Tuning a nanobody against a Deinococcus PadR family regulator

The surface this nanobody covered was a mostly helical patch with neighboring loops and strands, mixing charged, polar and nonpolar side chains. It belonged to a PadR family transcriptional regulator from an unclassified Deinococcus, and the sequence used may be just one domain of that protein.

Target sequence: MRPTNNILKVLAILSRTPDANHYPLQLSKEAKVNIGTVYALLDRLEQGKYVSSALEDIDPKQAGRPQRRYYHISKEGRAYLNEHVGELRQMFSEVAYA

Starting nanobody (VHH, 122 residues): QVQLQESGGGLVQAGGSLRLSCAASGTISSDNAKGWYRQAPGKEREFVATITSRGHTEYADSVKGRFTISRDNAKNTVYLQMNSLKPEDTAVYYCAVFEFGSDLGSFDKDYWGQGTQVTVSS

Structure prediction before any mutation:
């Protein structure tokens, strides 16, 4: 999978707290990426096994809200992020401007 | 280059149903998400529903169980079935396509329709 800036931003957020449950709306706010784009990125990342997801373990009737899907970075996702972080740093060095 | 056109809005009584359609023209990458947003007078535009290229769907809590997003890839069209409509669903509904960049240094592209009015009377 070819990296984009938004893929690397989302993976970096997941990797910072790999054991926490991450939600698409929270990722959208932290990455400053449109929520629709976040859903597309997460779907593509999950297809490639760079992230995994599950539904919250709640009873929607008792909680008064729907179950939400949450995401964790996988070992493969961390390796992918580490492989491409150098590319991102090199890009900023070459394009260093306001 | 991608143009979006919504249709299917209108006036409906509370408890009723409407089906919105959004036809897309132009070329978009296979890695995209399509969705619906809405904006009521005096409020910010809010997320309603999205469907990914793999068919994964998500909904705002306020519409979950009442609204269904679907797509017809052959017609390059996305739909929003809205059931059990309430007066608080009254808004302009916008279709959106979110295409993310293909290369590092590229920006994601968001395409928006002009909107279609949905009015739910009590």
């Amino acid at each position: 999978m070819r990296p984009t800036n938004n893929i690397l931003k989302v993976l970096a957020i997941l990797s910072r707290t790999p054991d926490a449950n991450h939600y698409p709306l929270q990722l959208s706010k932290e990455a400053k990426v449109n929520i629709g784009t976040v859903y597309a990125l997460l779907d593509r990342l999950e297809q490639g096994k760079y992230v995994s997801s599950a539904l919250e373990d709640i009873d929607p009737k008792q909680a008064g809200r729907p179950q939400r899907r949450y995401y964790h970075i996988s070992k493969e996702g961390r390796a992918y992020l580490n492989e491409h972080v150098g590319e991102l740093r090199q890009m900023f060095s070459e394009v260093a401007y306001a | 280059q991608v143009q979006l056109q919504e249709s299917g809005g209108g006036l409906v009584q509370a408890g009723g149903s409407l089906r919105l359609s959004c036809a897309a023209s132009g070329t978009i990458s296979s890695d995209n998400a399509k969705g619906w947003y809405r904006q009521a007078p005096g409020k910010e535009r809010e997320f309603v529903a999205t469907i990914t290229s793999r068919g994964h769907t998500e909904y705002a809590d306020s519409v979950k169980g009442r609204f269904t997003i679907s797509r017809d890839n052959a017609k390059n069209t996305v739909y929003l079935q809205m059931n059990s409509l309430k007066p608080e669903d009254t808004a302009v509904y916008y279709c959106a396509v979110f295409e993310f960049g293909s290369d590092l240094g590229s920006f994601d592209k968001d395409y928006w329709g002009q909107g279609t009015q949905v009015t739910v009377s009590s």

Every structure and every effect on binding described here was computed, and none was measured. Numbering runs sequentially along each chain and follows no antibody scheme. Each mutant was built on the best design up to that point, which I call the working design, and compared with it. The starting nanobody could not be placed on the target with any confidence.

A33F, in CDR1, probably left the binder holding the target less tightly. Neither the alanine nor the phenylalanine version settled into a reliable position, so there were no trustworthy contacts to explain the difference. The starting sequence was kept.

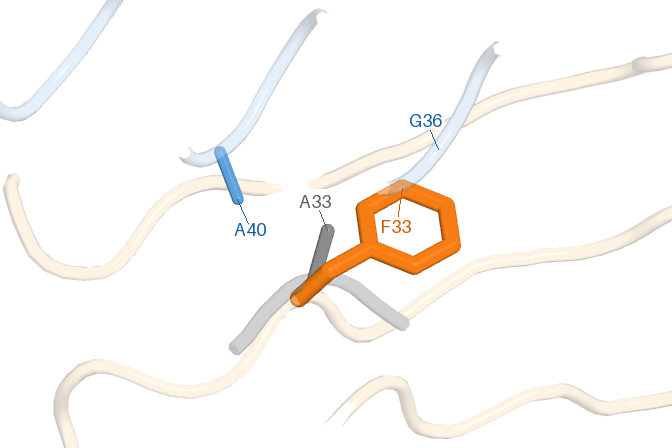
The binder's A33F substitution near target G36 and A40, with the old side chain in gray, the new one in orange and target residues in blue. Here and below, any dashes link polar atoms that lie close in one sampled model; the discussion ignores those that don't recur across predictions.

According to the prediction, the H56R mutant bound the target better than the starting sequence. A defined complex now appeared, in which this CDR2 arginine formed salt bridges with target D43 and E46 and a hydrogen bond to target Y71. It also lay against target R69, despite their like charges. Arginine is longer than histidine and dependably positive, so I infer that reaching the acidic pair outweighed that repulsion. This became the working design.

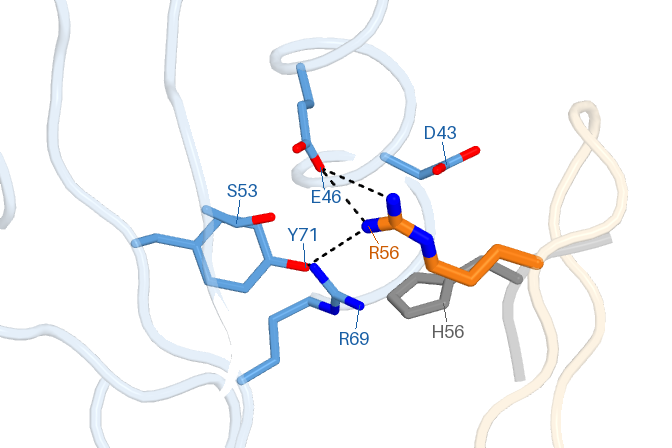
H56R in the binder, with target D43, E46, S53, R69 and Y71.

Our calculations indicated that R54P+L104K+G105A disfavored complex formation. In CDR2, R54 had made salt bridges with target D43 and E46, hydrogen bonded to the D43 backbone and touched Q47, whereas proline only rested against D43. In CDR3, L104 had nestled among target I7, L45, Y50 and Y80, and the G105 backbone had hydrogen bonded to target N5. Their replacements merely grazed target R2. Both polar and hydrophobic contacts went, so no single substitution could be blamed, and all were dropped.

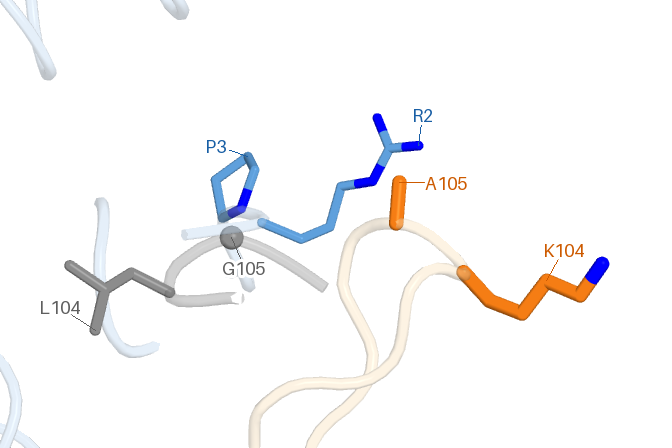
L104K+G105A near target R2 and P3, with the old binder laid onto the new pose.

Predicted engagement of the target by the F100W+G105I+D108H mutant, altered only in CDR3, was about unchanged. F100 had sat against target A40, L41 and R44. The larger tryptophan kept L41 and R44 and reached T4 and I7 in place of A40. Meanwhile I105 and H108 made no lasting contact, giving up the hydrogen bonds to target N5 and N6. Extra packing may have offset those losses. The working design stayed as it was.

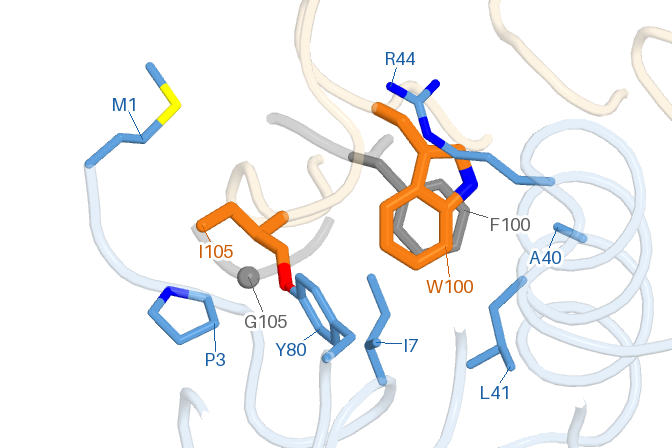
F100W+G105I with surrounding target residues, including I7, A40, L41 and R44.

When the binder took on T52H+L104N+S106E, its predicted engagement was severely impaired. T52 in CDR2 had touched and hydrogen bonded to target D43, L104 had occupied its hydrophobic patch, and S106 had only brushed target R2 and N5. The mutant could no longer be placed reliably. Crowding by histidine and a polar asparagine facing greasy side chains were both plausible causes, but they could not be separated. None of the set was kept.

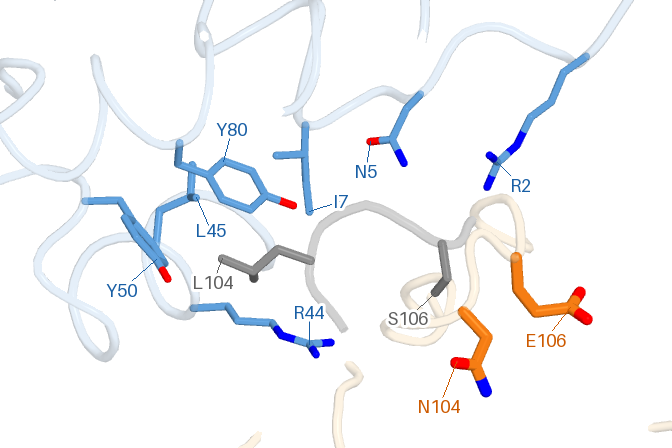
L104N+S106E laid onto the earlier design's pose, near target R2, N5, I7, L45, Y50 and Y80.

The binder carrying D31I+R56W+D108E roughly matched the working design in predicted binding. W56 still leaned on target R69 but lacked the arginine's salt bridges and its bond to Y71, and binder T52 let go of target D43. On the other side of the ledger, I31 in CDR1 added target Q47 to the existing contact with R44. The longer E108 touched and hydrogen bonded to both target T4 and N6, where aspartate had bonded only to N6. Gains and losses apparently cancelled, and the mutant was not adopted.

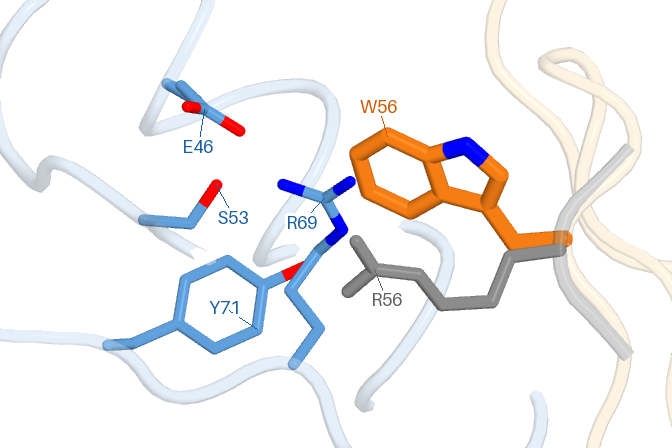
R56W with target E46, S53, R69 and Y71, the old binder laid onto the new pose.

R56W alone probably weakened the binder's grip on the target. With the arginine's bonds to target D43, E46 and Y71 gone, no dependable binding position remained. This suggested that the site wanted charge and hydrogen bonding more than a large flat ring, and that D31I, D108E or both had compensated in the previous mutant. R56 stayed.

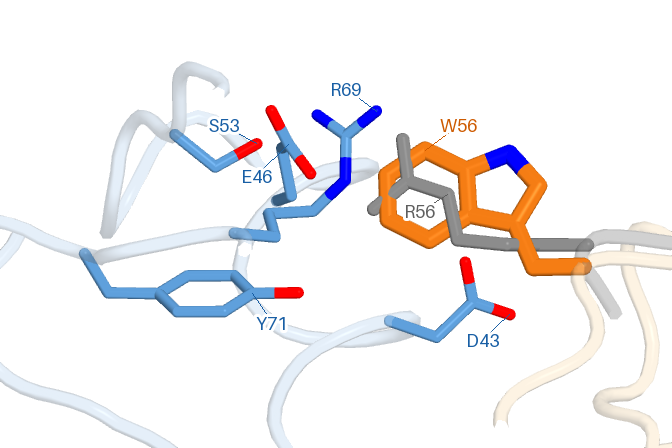
R56W with target D43, E46, S53, R69 and Y71.

The prediction had the F100V+D108E mutant binding better than the working design. Valine kept the phenylalanine's contacts with target A40, L41 and R44 and added a backbone hydrogen bond to R44. E108 again bonded to target T4 and N6, and also touched L41. Elsewhere, binder S53 gained a hydrogen bond to target D43, and R56 switched its hydrogen bond from target Y71 to target S53. A smaller side chain may have let the loop sit closer while glutamate extended its reach, though the credit belonged to the pair. Both were carried forward.

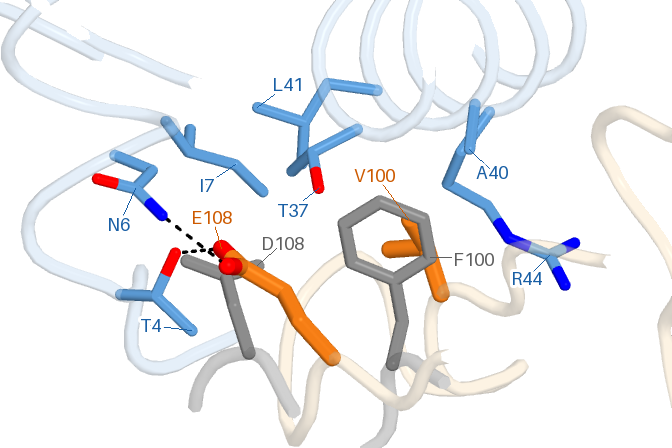
F100V+D108E with target residues including T4, N6, A40, L41 and R44.

By our calculations, T50V+R54S+F98P favored complex formation. The binder shifted on the target. V50 in CDR2 lay against target Y39 as threonine had, now with a wholly nonpolar side chain. S54 gave up the arginine's salt bridge to target E46 but hydrogen bonded to D43 through both backbone and side chain. In CDR3, F98 had covered target N34, G36 and T37, while proline sat against T37 and A40. Binder F47 reached target G36, D110 bonded to target N34, and R56 regained Y71.

My reading is that compact residues, perhaps helped by proline's stiffness, let the nanobody fit the helix more snugly. None was tried alone, and all three entered the working design.

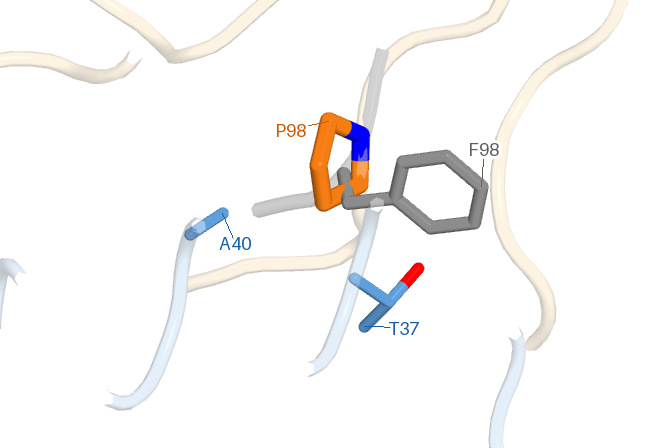
F98P with target T37 and A40, the old binder laid onto the new pose.

With D31I+P98Y, computed engagement of the target waned sharply. I31 touched target R44, where aspartate had by now had no lasting contact, and Y98 added L41 to the proline's T37 and A40. Binder D110 lost a hydrogen bond to target T37, but other contacts appeared, so the contacts hardly accounted for so large a drop. The pair was discarded.

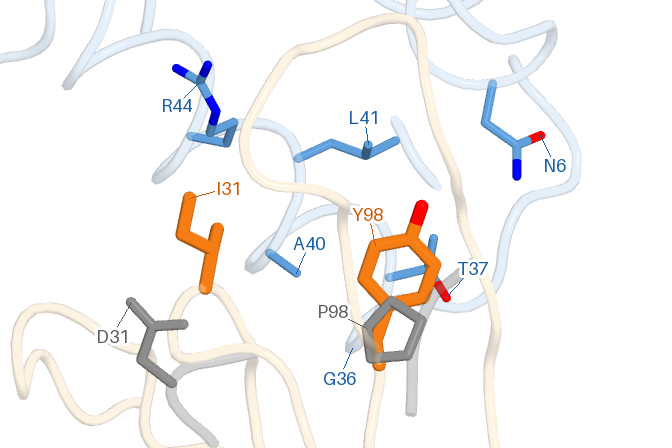
D31I+P98Y with target N6, G36, T37, A40, L41 and R44.

If the binder took on only P98Y, its engagement was likewise expected to be badly impaired. The binder moved, and tyrosine covered target N34, G36 and T37, much as the original phenylalanine had. The F47 contact with target G36, the R56 bond to Y71 and the D110 bond to N34, all of which had arrived with the proline-containing set, disappeared. A ring could evidently fit here, but it seemed to impose a less favorable seating, and the hydroxyl may have added a cost. Proline was retained.

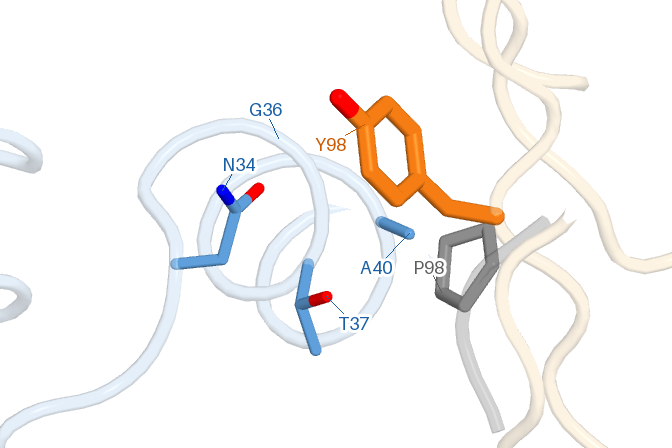
P98Y with target N34, G36, T37 and A40.

The binder carrying S102A, in CDR3, performed about as well as the working design in the prediction. Serine had only skimmed target R2, P3 and T4, and alanine made no lasting contact. Target N34 traded a hydrogen bond from binder D110 for one from framework Y37. The serine hydroxyl seemed to contribute little, and the working design was unchanged.

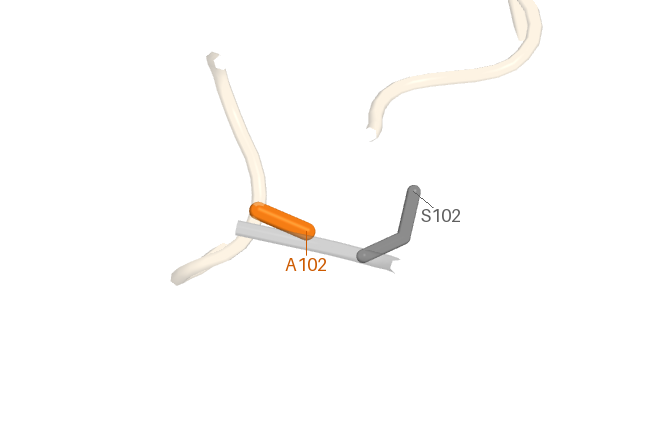
S102A with the old binder laid onto the new pose and no target residue near enough to draw.

A33L+S106L probably left the binder holding the target far less tightly. A33 had rested on target A40, and leucine spread onto Y39 and D43 as well, while the previously idle position 106 now touched target R2. The binder shifted, and although its E99 gained a salt bridge to target R44, both T52 and S54 lost their hydrogen bonds to D43. Extra bulk may have levered CDR2 off that aspartate. Neither substitution was kept.

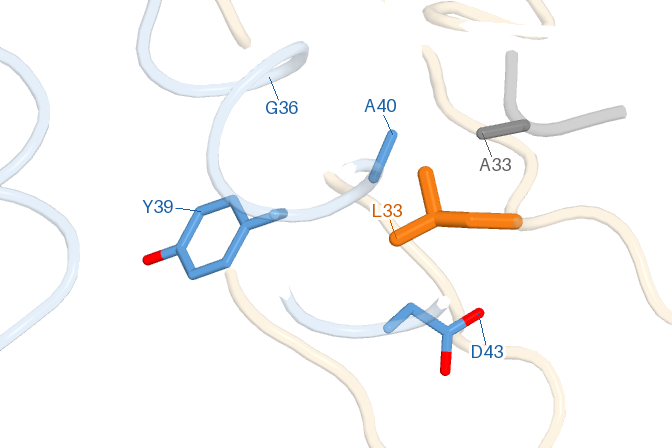
A33L with target G36, Y39, A40 and D43.

According to the prediction, the A33L+G105S mutant also bound far worse than the working design. Here leucine touched only target A40, and S105 reached target M1 where glycine had been free. Binder P98 lost A40, and D110 lost its bonds to target N34 and T37. Leucine was never tried alone, but its presence in both mutants, along with the A33F result, suggested little room for bulk at position 33. Alanine stayed.

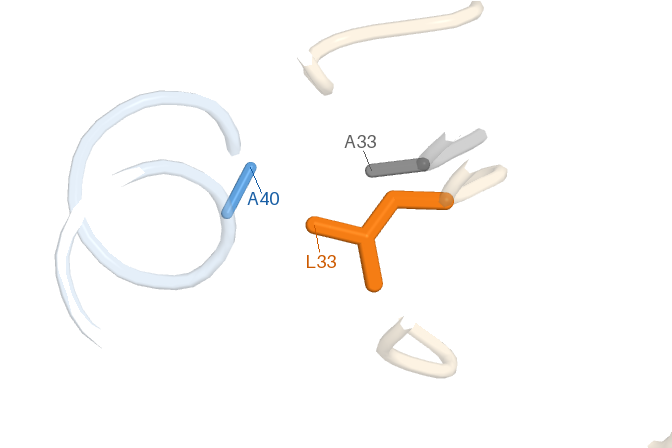
A33L beside target A40.

Our calculations indicated that N32Y+T52N+L104V worked against complex formation. Position 32 in CDR1 only brushed target R44 before and after. L104, by now just grazing target P3 and E87, lost even that as valine. N52 still touched target D43 but lacked the threonine's hydrogen bond, while R56 lost target Y71 and P98 slid from A40 toward G36. The cost may have come from these small rearrangements together, and the set was dropped.

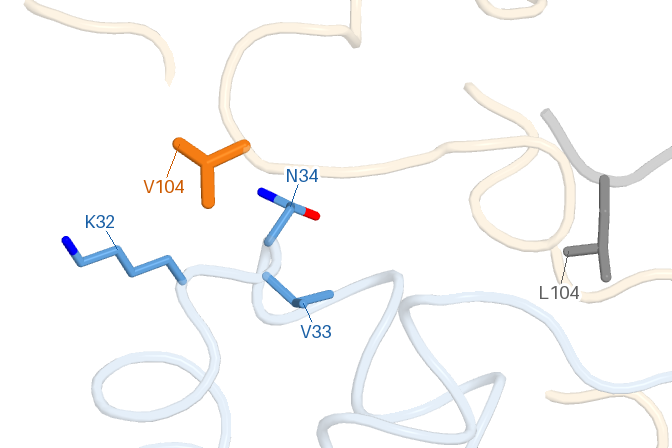
L104V near target K32, V33 and N34, with the old binder laid onto the new pose.

Modelled engagement by the T52V mutant persisted essentially unchanged. Valine has threonine's shape without the hydroxyl, so it lost the hydrogen bond to target D43 but still touched that residue and added Y39. Binder S53 and R56 also lost their bonds to D43 and Y71, respectively. A small branched shape therefore seemed to matter more here than the hydrogen bond, consistent with the mutants containing histidine and asparagine. Threonine was kept.

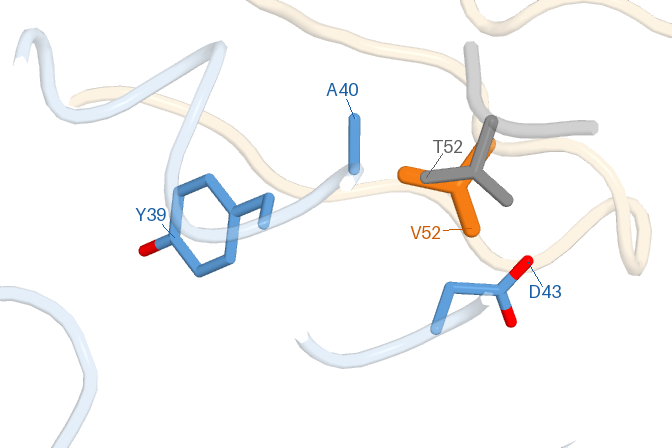
T52V with target Y39, A40 and D43.

When the binder took on S102D, its predicted engagement was enhanced. The aspartate only brushed target N5, instead of the serine's R2, P3 and T4, so direct contact did not explain the gain. The binder shifted, with D31 gaining a backbone hydrogen bond to target R44 and Y37 bonding to target N34. P98 moved from target A40 to G36, and V100 left R44. Since alanine had been neutral, the negative charge may have acted on loop shape or through longer-range attraction to nearby arginines. This became the working design.

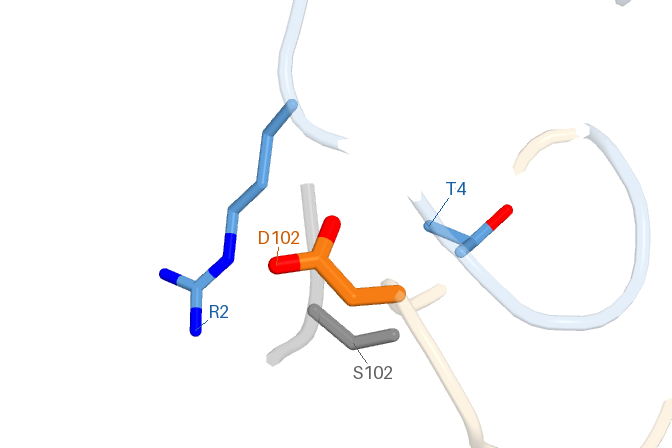
S102D near target R2 and T4.

That mutant was the best overall. It carried T50V+R54S+H56R+F98P+F100V+S102D+D108E and was predicted to bind far better than the start, with a confidently modelled interface.

Final sequence: QVQLQESGGGLVQAGGSLRLSCAASGTISSDNAKGWYRQAPGKEREFVAVITSSGRTEYADSVKGRFTISRDNAKNTVYLQMNSLKPEDTAVYYCAVPEVGDDLGSFEKDYWGQGTQVTVSS

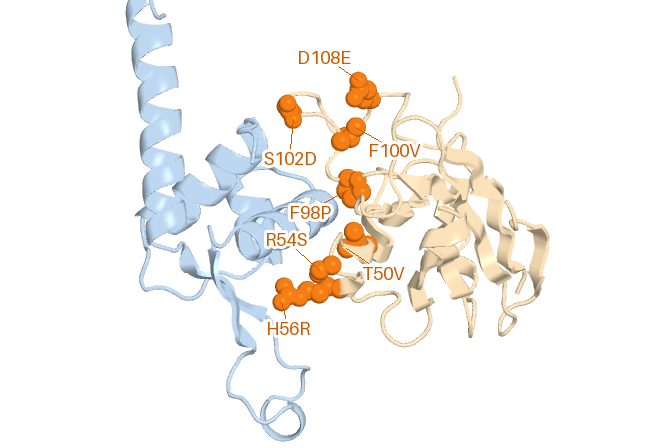
The whole final complex, with the target in pale blue, the binder in pale orange and side chains that differ from the start as orange spheres.

For this target, the predictions favor a close fit along the helix from I35 to Q47, with charges matched around it. Binder position 56 wants arginine, which in the final model paired with target E46 and bonded to Y71. Target D43 is well served by small residues at binder 52 and 54, with serine donating hydrogen bonds at 54 and either threonine or valine fitting at 52. Binder S53 bonded to target Q47, and the acidic D31 and E99 formed salt bridges with target R44. Binder F47, V50 and E58 covered target Y39, and framework Y37 bonded to target N34.

The predictions also favor compact residues against the target's G36, T37 and A40, namely alanine at binder 33 and proline at 98, and an aspartate at 102 for less direct reasons. They argue against tyrosine at 98, tryptophan in place of R56 and bulk at 33, and less certainly against histidine or asparagine at 52. Above all, they give no reason to enlarge a side chain just to touch more of the target, since several mutants gained local contacts while their predicted binding fell.